# Side-chain changes in a minibinder against a bacterial DUF6036 domain-containing protein

Target sequence: MNYNKLFIRLNEKLAENDIHLSLQCVGGFVLEYHGLKATEDIDAFYDSTAKVEEIIAEIGQEFHVGTANEPWLSHSIGRIMSLSDEDKVLIFEASHLDVYLSSLQSVLIDKVQVGRAKDIPDIAQIMKKLNIERPDTLLDLLNSYSEGTSDPAVVLEAYGLAYGEEALKNYLKENPELLRLL

Starting binder sequence: LLDYMRRHFTPDELRRIPRPMGPYFEVGYDNYMSAIARGASRGEVEENRQILERLVVKAKRRIAEGLAQ

Backbone model:
Amino acid sequence: MNYNKLFIRLNEKLAENDIHLSLQCVGGFVLEYHGLKATEDIDAFYDSTAKVEEIIAEIGQEFHVGTANEPWLSHSIGRIMSLSDEDKVLIFEASHLDVYLSSLQSVLIDKVQVGRAKDIPDIAQIMKKLNIERPDTLLDLLNSYSEGTSDPAVVLEAYGLAYGEEALKNYLKENPELLRLL
Amino acid sequence: LLDYMRRHFTPDELRRIPRPMGPYFEVGYDNYMSAIARGASRGEVEENRQILERLVVKAKRRIAEGLAQ
Repeated sequence: MNYNKLFIRLNEKLAENDIHLSLQCVGGFVLEYHGLKATEDIDAFYDSTAKVEEIIAEIGQEFHVGTANEPWLSHSIGRIMSLSDEDKVLIFEASHLDVYLSSLQSVLIDKVQVGRAKDIPDIAQIMKKLNIERPDTLLDLLNSYSEGTSDPAVVLEAYGLAYGEEALKNYLKENPELLRLL
Repeated sequence: LLDYMRRHFTPDELRRIPRPMGPYFEVGYDNYMSAIARGASRGEVEENRQILERLVVKAKRRIAEGLAQ
């Protein structure tokens, strides 16, 4: 997907309607921007009004990207916004549109906290990209939640995937208490 | 370790254990056998035995979940 052409067109339509919009991109697009995976859509935080959603859909039809059920740009809802404000970077700037990218660290923290098995490959790739060679910080994050839904095995499996089974074995030998948590 | 695994899993189950769990079993078994060899307290030996048993239960659950999908 040529995101730069889509953002240029989005700015043009926003200008035609005298709307200013700020996007903060999250999820899979952040990984694609860093070359870690491909994605078919952009999830972002933005002021999702009826007119903005109409403009997004019109652009999708014009460029043949996304569908009514899976638009090329969709509104993300939730607590991620508070985690990414300090680390975001501006990746596109125009008269009516600013596009920010959440940091890989923010995406990593979110995936670790959610703790889904399907996110293990993404966690592993982010760990390698950020040179996080020990899972200590991520495991400490999990320990800060007494009622979290995350599974410490997710972090350890991602670590093993990122750095190999011998690294995971050595880490478990150095931290024998972790087997109690599994 | 191989004898331990064969006592708790059928050959078909052994092929289906999620690969990331291999290191858990290896380190857990080494800890258990080391506690025995060192003459550690009954409580420590039993704790390590229970860790292995929980790993067996978790692996069987993940095998069953994989077959249901």

The site lies mainly on helices near the target's C-terminus. It mixes leucines, including Leu156, Leu161, Leu168, Leu172, Leu179 and the terminal Leu182, with charged residues such as Glu157, Glu165, Lys169 and Arg180. The 69-residue binder faces it with helices 3 and 4. Residues numbered above 100 belong to the target.

All structures and shifts in binding described here are computational predictions, not experimental observations. Each variant makes one change to the running best, which is initially the starting binder.

## Leucine 55 to isoleucine

With leucine 55 changed to isoleucine, predicted binding holds about steady. On helix 4, the starting leucine has no stable contact with the target, whereas isoleucine rests against Leu182. Helix 3 also gains some contacts and loses Glu26's packing against Lys169. The swap between similarly sized hydrophobic residues brings no clear benefit, and leucine stays.

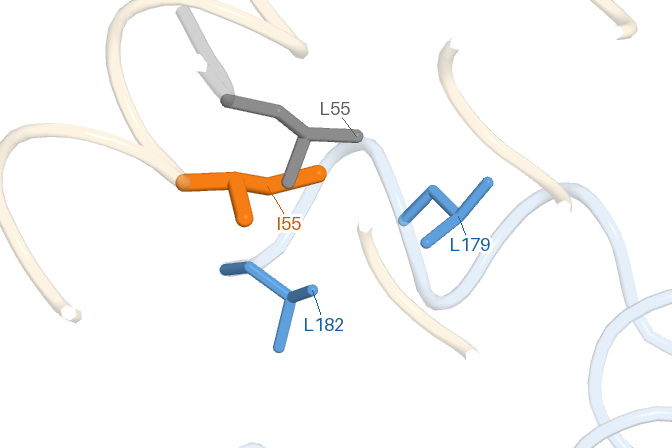
Leucine 55 (gray) to isoleucine (orange), with target Leu179 and Leu182 in blue. These views use one predicted model apiece and draw its polar contacts as dashes; the text follows the consensus of the predictions, so the two can differ.

## Proline 20 to leucine

I'd call proline 20 to leucine a predicted winner for binding the target. Proline, on helix 3, touches only target Glu157. Leucine keeps that contact and reaches Gly160, Leu161 and Glu165, while binder Tyr24 gains contacts with Ala153 and Glu157. Glycine leaves room on a helix surface, and the longer nonpolar side chain probably fills it. This variant becomes the running best.

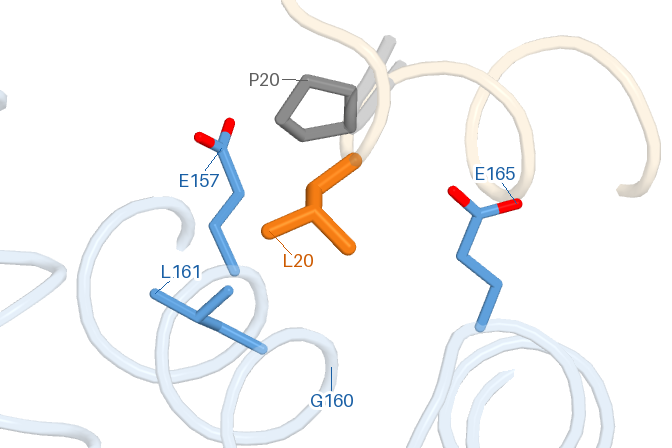
Proline 20 to leucine, beside target Glu157, Gly160, Leu161 and Glu165.

## Arginine 54 to leucine

Status of arginine 54 to leucine: predicted affinity diminished versus the running best. From helix 4, arginine hydrogen-bonds to the backbone of target Arg180. Leucine's side chain cannot make that bond and finds no lasting contact in its place, which likely accounts for the loss. Arginine stays.

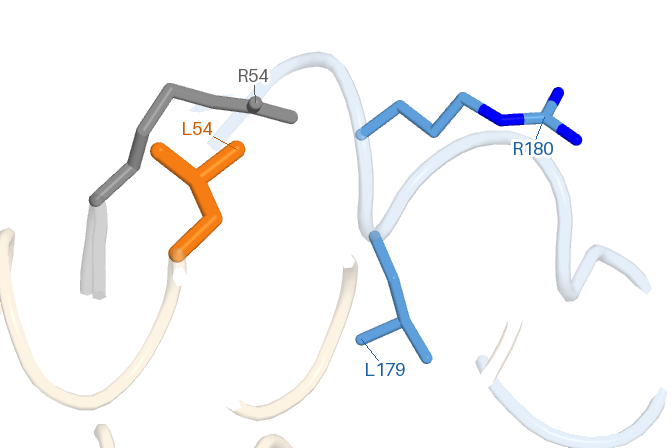
Arginine 54 to leucine, with target Leu179 and Arg180.

## Leucine 20 to lysine

The leucine 20 to lysine variant is predicted to be a much weaker binder than the running best. Lysine forms a salt bridge with target Glu157 but gives up Gly160, Leu161 and Glu165. Pairing charges apparently cannot make up for the lost nonpolar packing, so leucine is kept.

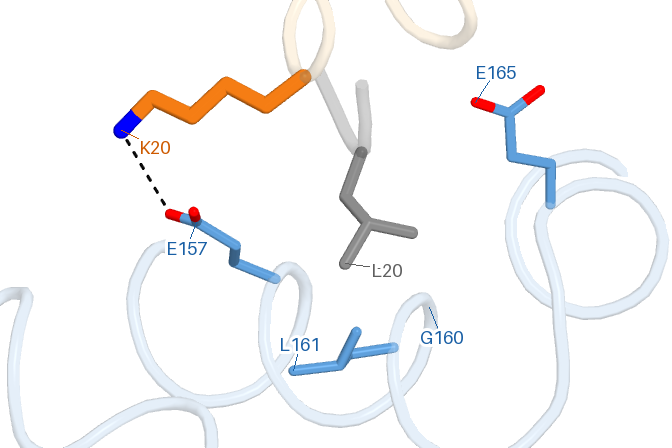
Leucine 20 to lysine, near target Glu157, Gly160, Leu161 and Glu165.

## Glutamate 26 to valine

As a result of changing glutamate 26 to valine, computed affinity decreases. This helix 3 glutamate forms a salt bridge with target Lys169, which the short, uncharged valine only grazes. Losing the charge pair is the likely cost, and the change is dropped.

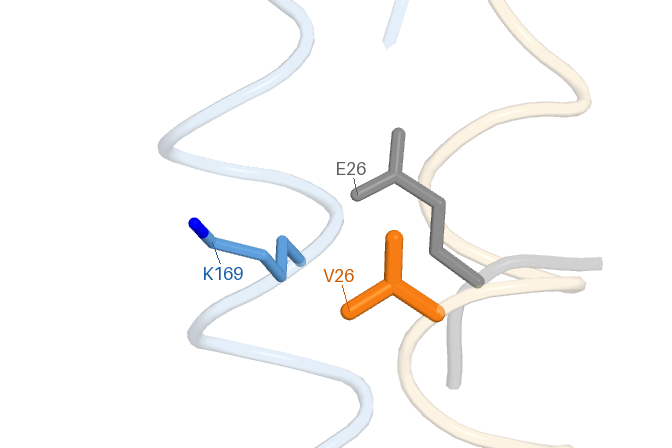
Glutamate 26 to valine, with target Lys169.

## Leucine 55 to valine

With leucine 55 changed to valine, modelled binding weakens sharply. In the running best, unlike the starting binder, Leu55 lies against target Leu182. Valine is one carbon smaller and seems too short to hold that contact. Binder Leu20 also loses touch with Glu157. Leucine remains.

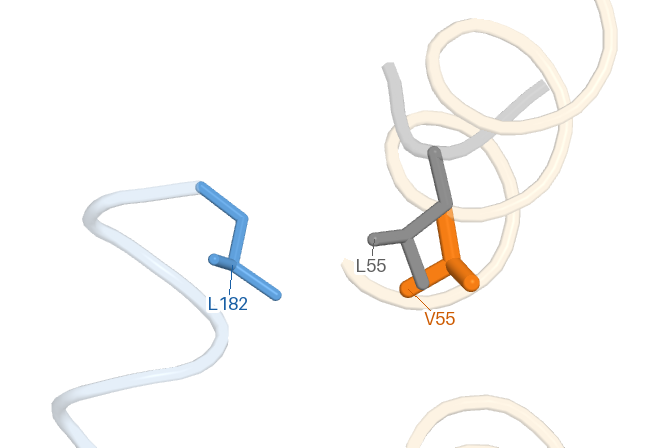
Leucine 55 to valine, with target Leu182.

## Proline 23 to glutamate

I'd call proline 23 to glutamate a heavy loser in predicted binding. Proline sits on helix 3 against target Glu165, Leu168 and Lys169. The variant cannot be placed reliably on the target, so its contacts are unknown. A negative charge beside Glu165 and the nonpolar Leu168 may be unfavorable. The change is discarded.

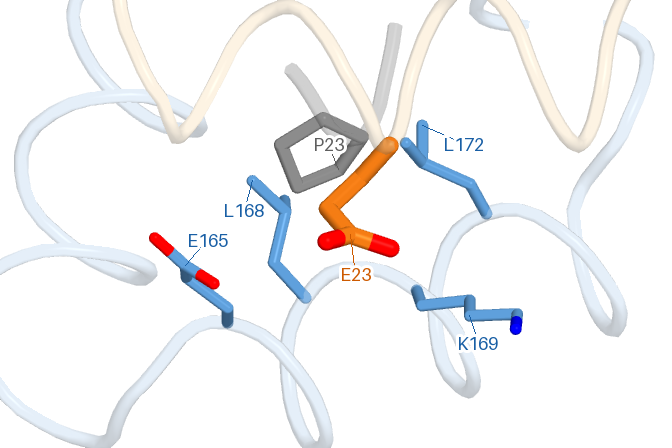
Proline 23 to glutamate, with target Glu165, Leu168, Lys169 and Leu172.

## Valine 27 to alanine

Status of valine 27 to alanine: expected affinity greatly diminished versus the running best. Valine, on helix 3, spans target Leu172, Lys173 and Leu179, while alanine's methyl group reaches only Leu172. That probably leaves a gap in the hydrophobic packing, and valine is retained.

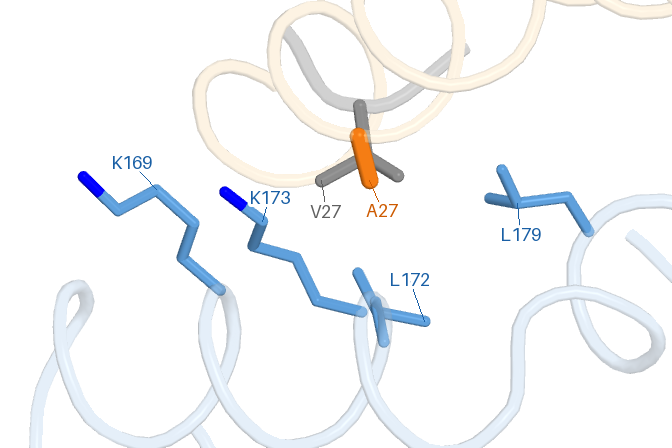
Valine 27 to alanine, facing target Lys169, Leu172, Lys173 and Leu179.

## Glycine 28 to asparagine

The glycine 28 to asparagine variant is modelled as a far weaker binder than the running best. This helix 3 glycine just brushes target Leu179. No dependable bound arrangement emerges with asparagine, so contacts cannot explain the result, though there may be little room for a polar side chain. Glycine stays.

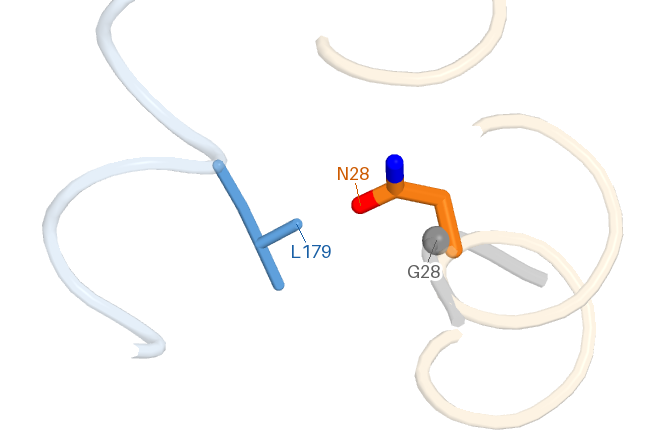
Glycine 28 to asparagine, with target Leu179.

## Leucine 20 to arginine

As a result of changing leucine 20 to arginine, predicted affinity falls steeply. Leucine covers the patch around target Gly160 and Leu161, whereas the arginine variant yields no trustworthy complex. As with lysine, a positive charge seems a poor substitute for nonpolar packing, despite the flanking glutamates. Leucine is kept.

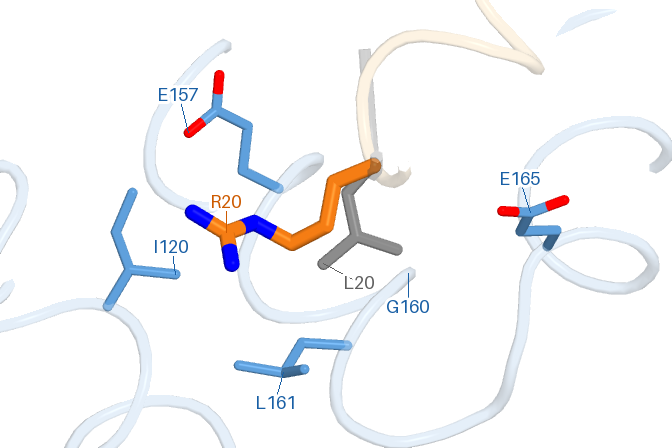
Leucine 20 to arginine, with target Ile120, Glu157, Gly160, Leu161 and Glu165.

## Tyrosine 24 to leucine

With tyrosine 24 changed to leucine, computed binding is about unchanged. From helix 3, tyrosine hydrogen-bonds to the backbone of target Ala153 and Glu157 and lies against both, as well as Leu156, Leu172, Leu179 and Leu182. Leucine keeps only Leu156 and Leu172. These hydrophobic contacts may be the ones that matter most, or new packing by binder Arg19, Met21 and Val27 may compensate. The running best keeps tyrosine.

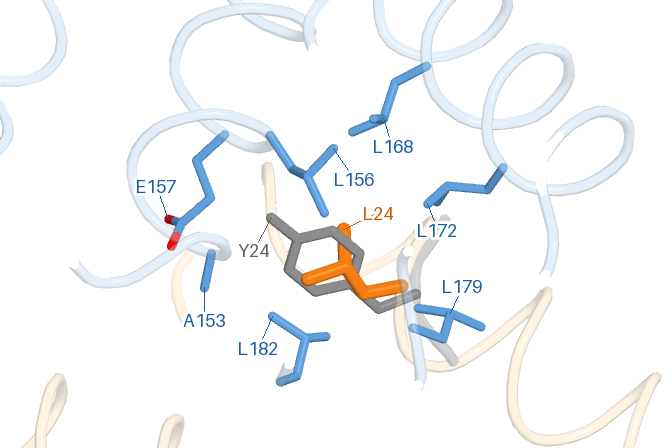
Tyrosine 24 to leucine, among target residues including Ala153, Leu156, Glu157 and Leu172.

## Leucine 55 to alanine

I'd call leucine 55 to alanine a predicted loser for binding, by a wide margin. Like valine, alanine loses the contact with target Leu182, and binder Tyr24 also loses its hydrogen bond to Glu157. The position appears to need the bulk of leucine or isoleucine, and the change is dropped.

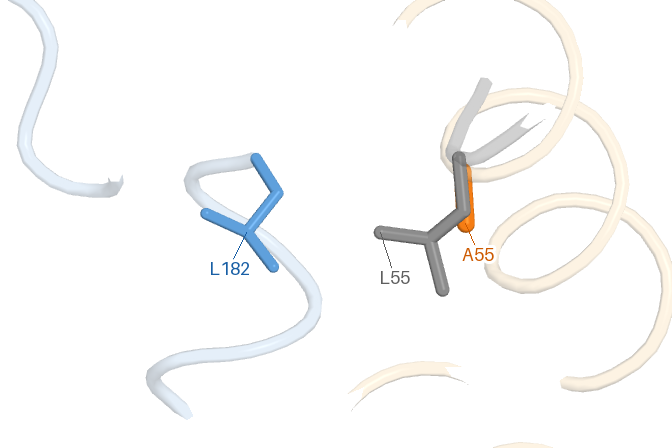
Leucine 55 to alanine, with target Leu182.

## Isoleucine 51 to methionine

Status of isoleucine 51 to methionine: modelled affinity diminished versus the running best. Both side chains meet target Leu179 and Arg180 from helix 4, so the local contacts do not explain the drop. Binder Tyr24 loses its hydrogen bonds to the target backbone, perhaps because flexible methionine seats the binder differently from branched isoleucine. Isoleucine stays.

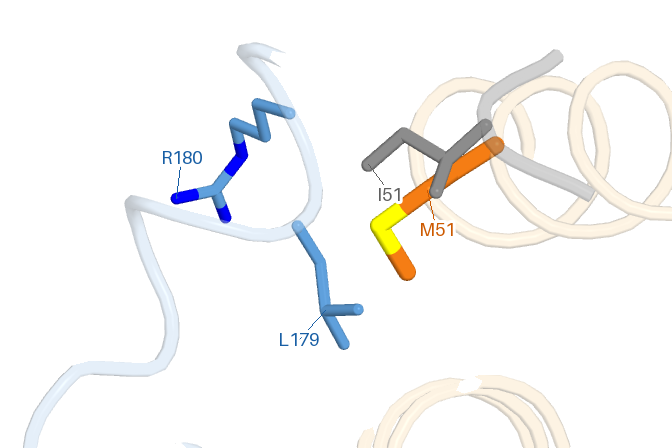
Isoleucine 51 to methionine, beside target Leu179 and Arg180.

## Tyrosine 24 to asparagine

The tyrosine 24 to asparagine variant is expected to bind far more weakly than the running best. Tyrosine sits among the target's leucines, but with asparagine the binder's placement is uncertain. Since leucine is tolerated here, the likely problem is a small polar group in hydrophobic surroundings, more than the missing ring. Tyrosine remains.

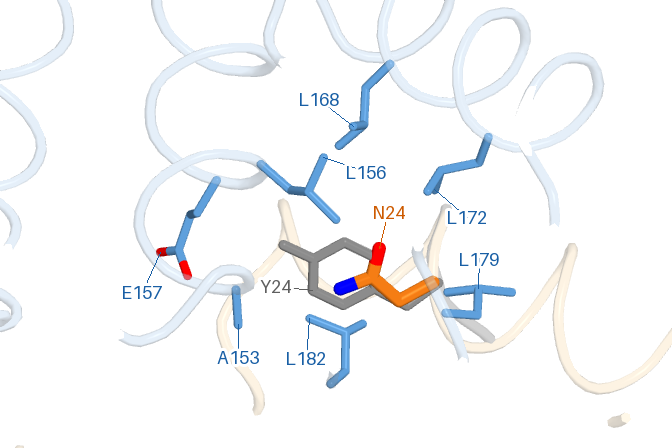
Tyrosine 24 to asparagine, with target residues including Leu156, Leu168, Leu172, Leu179 and Leu182.

## Proline 23 to valine

As a result of changing proline 23 to valine, predicted affinity increases greatly. Valine touches the same target residues as proline, Glu165, Leu168 and Lys169, so its partners alone do not explain the gain. It may fit them more snugly, and its backbone NH, which proline lacks, may steady helix 3. Elsewhere, binder Arg62 gains a salt bridge with Asp151, and Val27 trades Lys173 for Lys169. This variant becomes the running best.

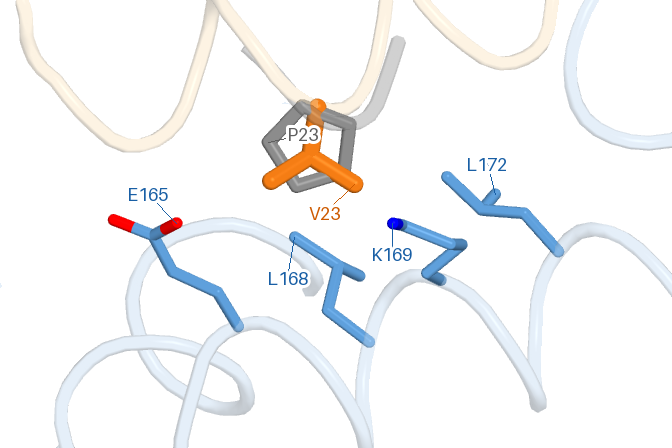
Proline 23 to valine, beside target Glu165, Leu168, Lys169 and Leu172.

## The final design and what the target wants

The best design overall carries proline 20 to leucine and proline 23 to valine, and is predicted to bind far better than the starting binder.

Final sequence: LLDYMRRHFTPDELRRIPRLMGVYFEVGYDNYMSAIARGASRGEVEENRQILERLVVKAKRRIAEGLAQ

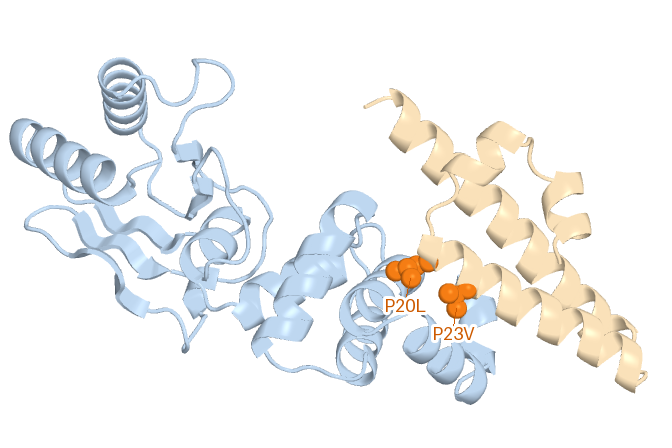
The final complex, with the target pale blue, the binder pale orange and the changed side chains, Leu20 and Val23, as orange spheres.

On helix 3, the predictions favor a nonpolar face: leucine at 20 over target Gly160 and Leu161, valine at 23 against Leu168, tyrosine or leucine at 24 against Leu156 and Leu172, and valine at 27 reaching Leu172 and Leu179. On helix 4, they favor isoleucine over methionine at 51, and a hydrophobic side chain at 55 large enough to reach Leu182. They also favor keeping the polar links from Glu26 to Lys169 and from Arg54 to the Arg180 backbone.

The predictions argue against a positive charge at 20 or a negative one at 23, even with opposite charges nearby on the target. They also disfavor asparagine at 24 or in place of Gly28, and smaller side chains at 27 and 55.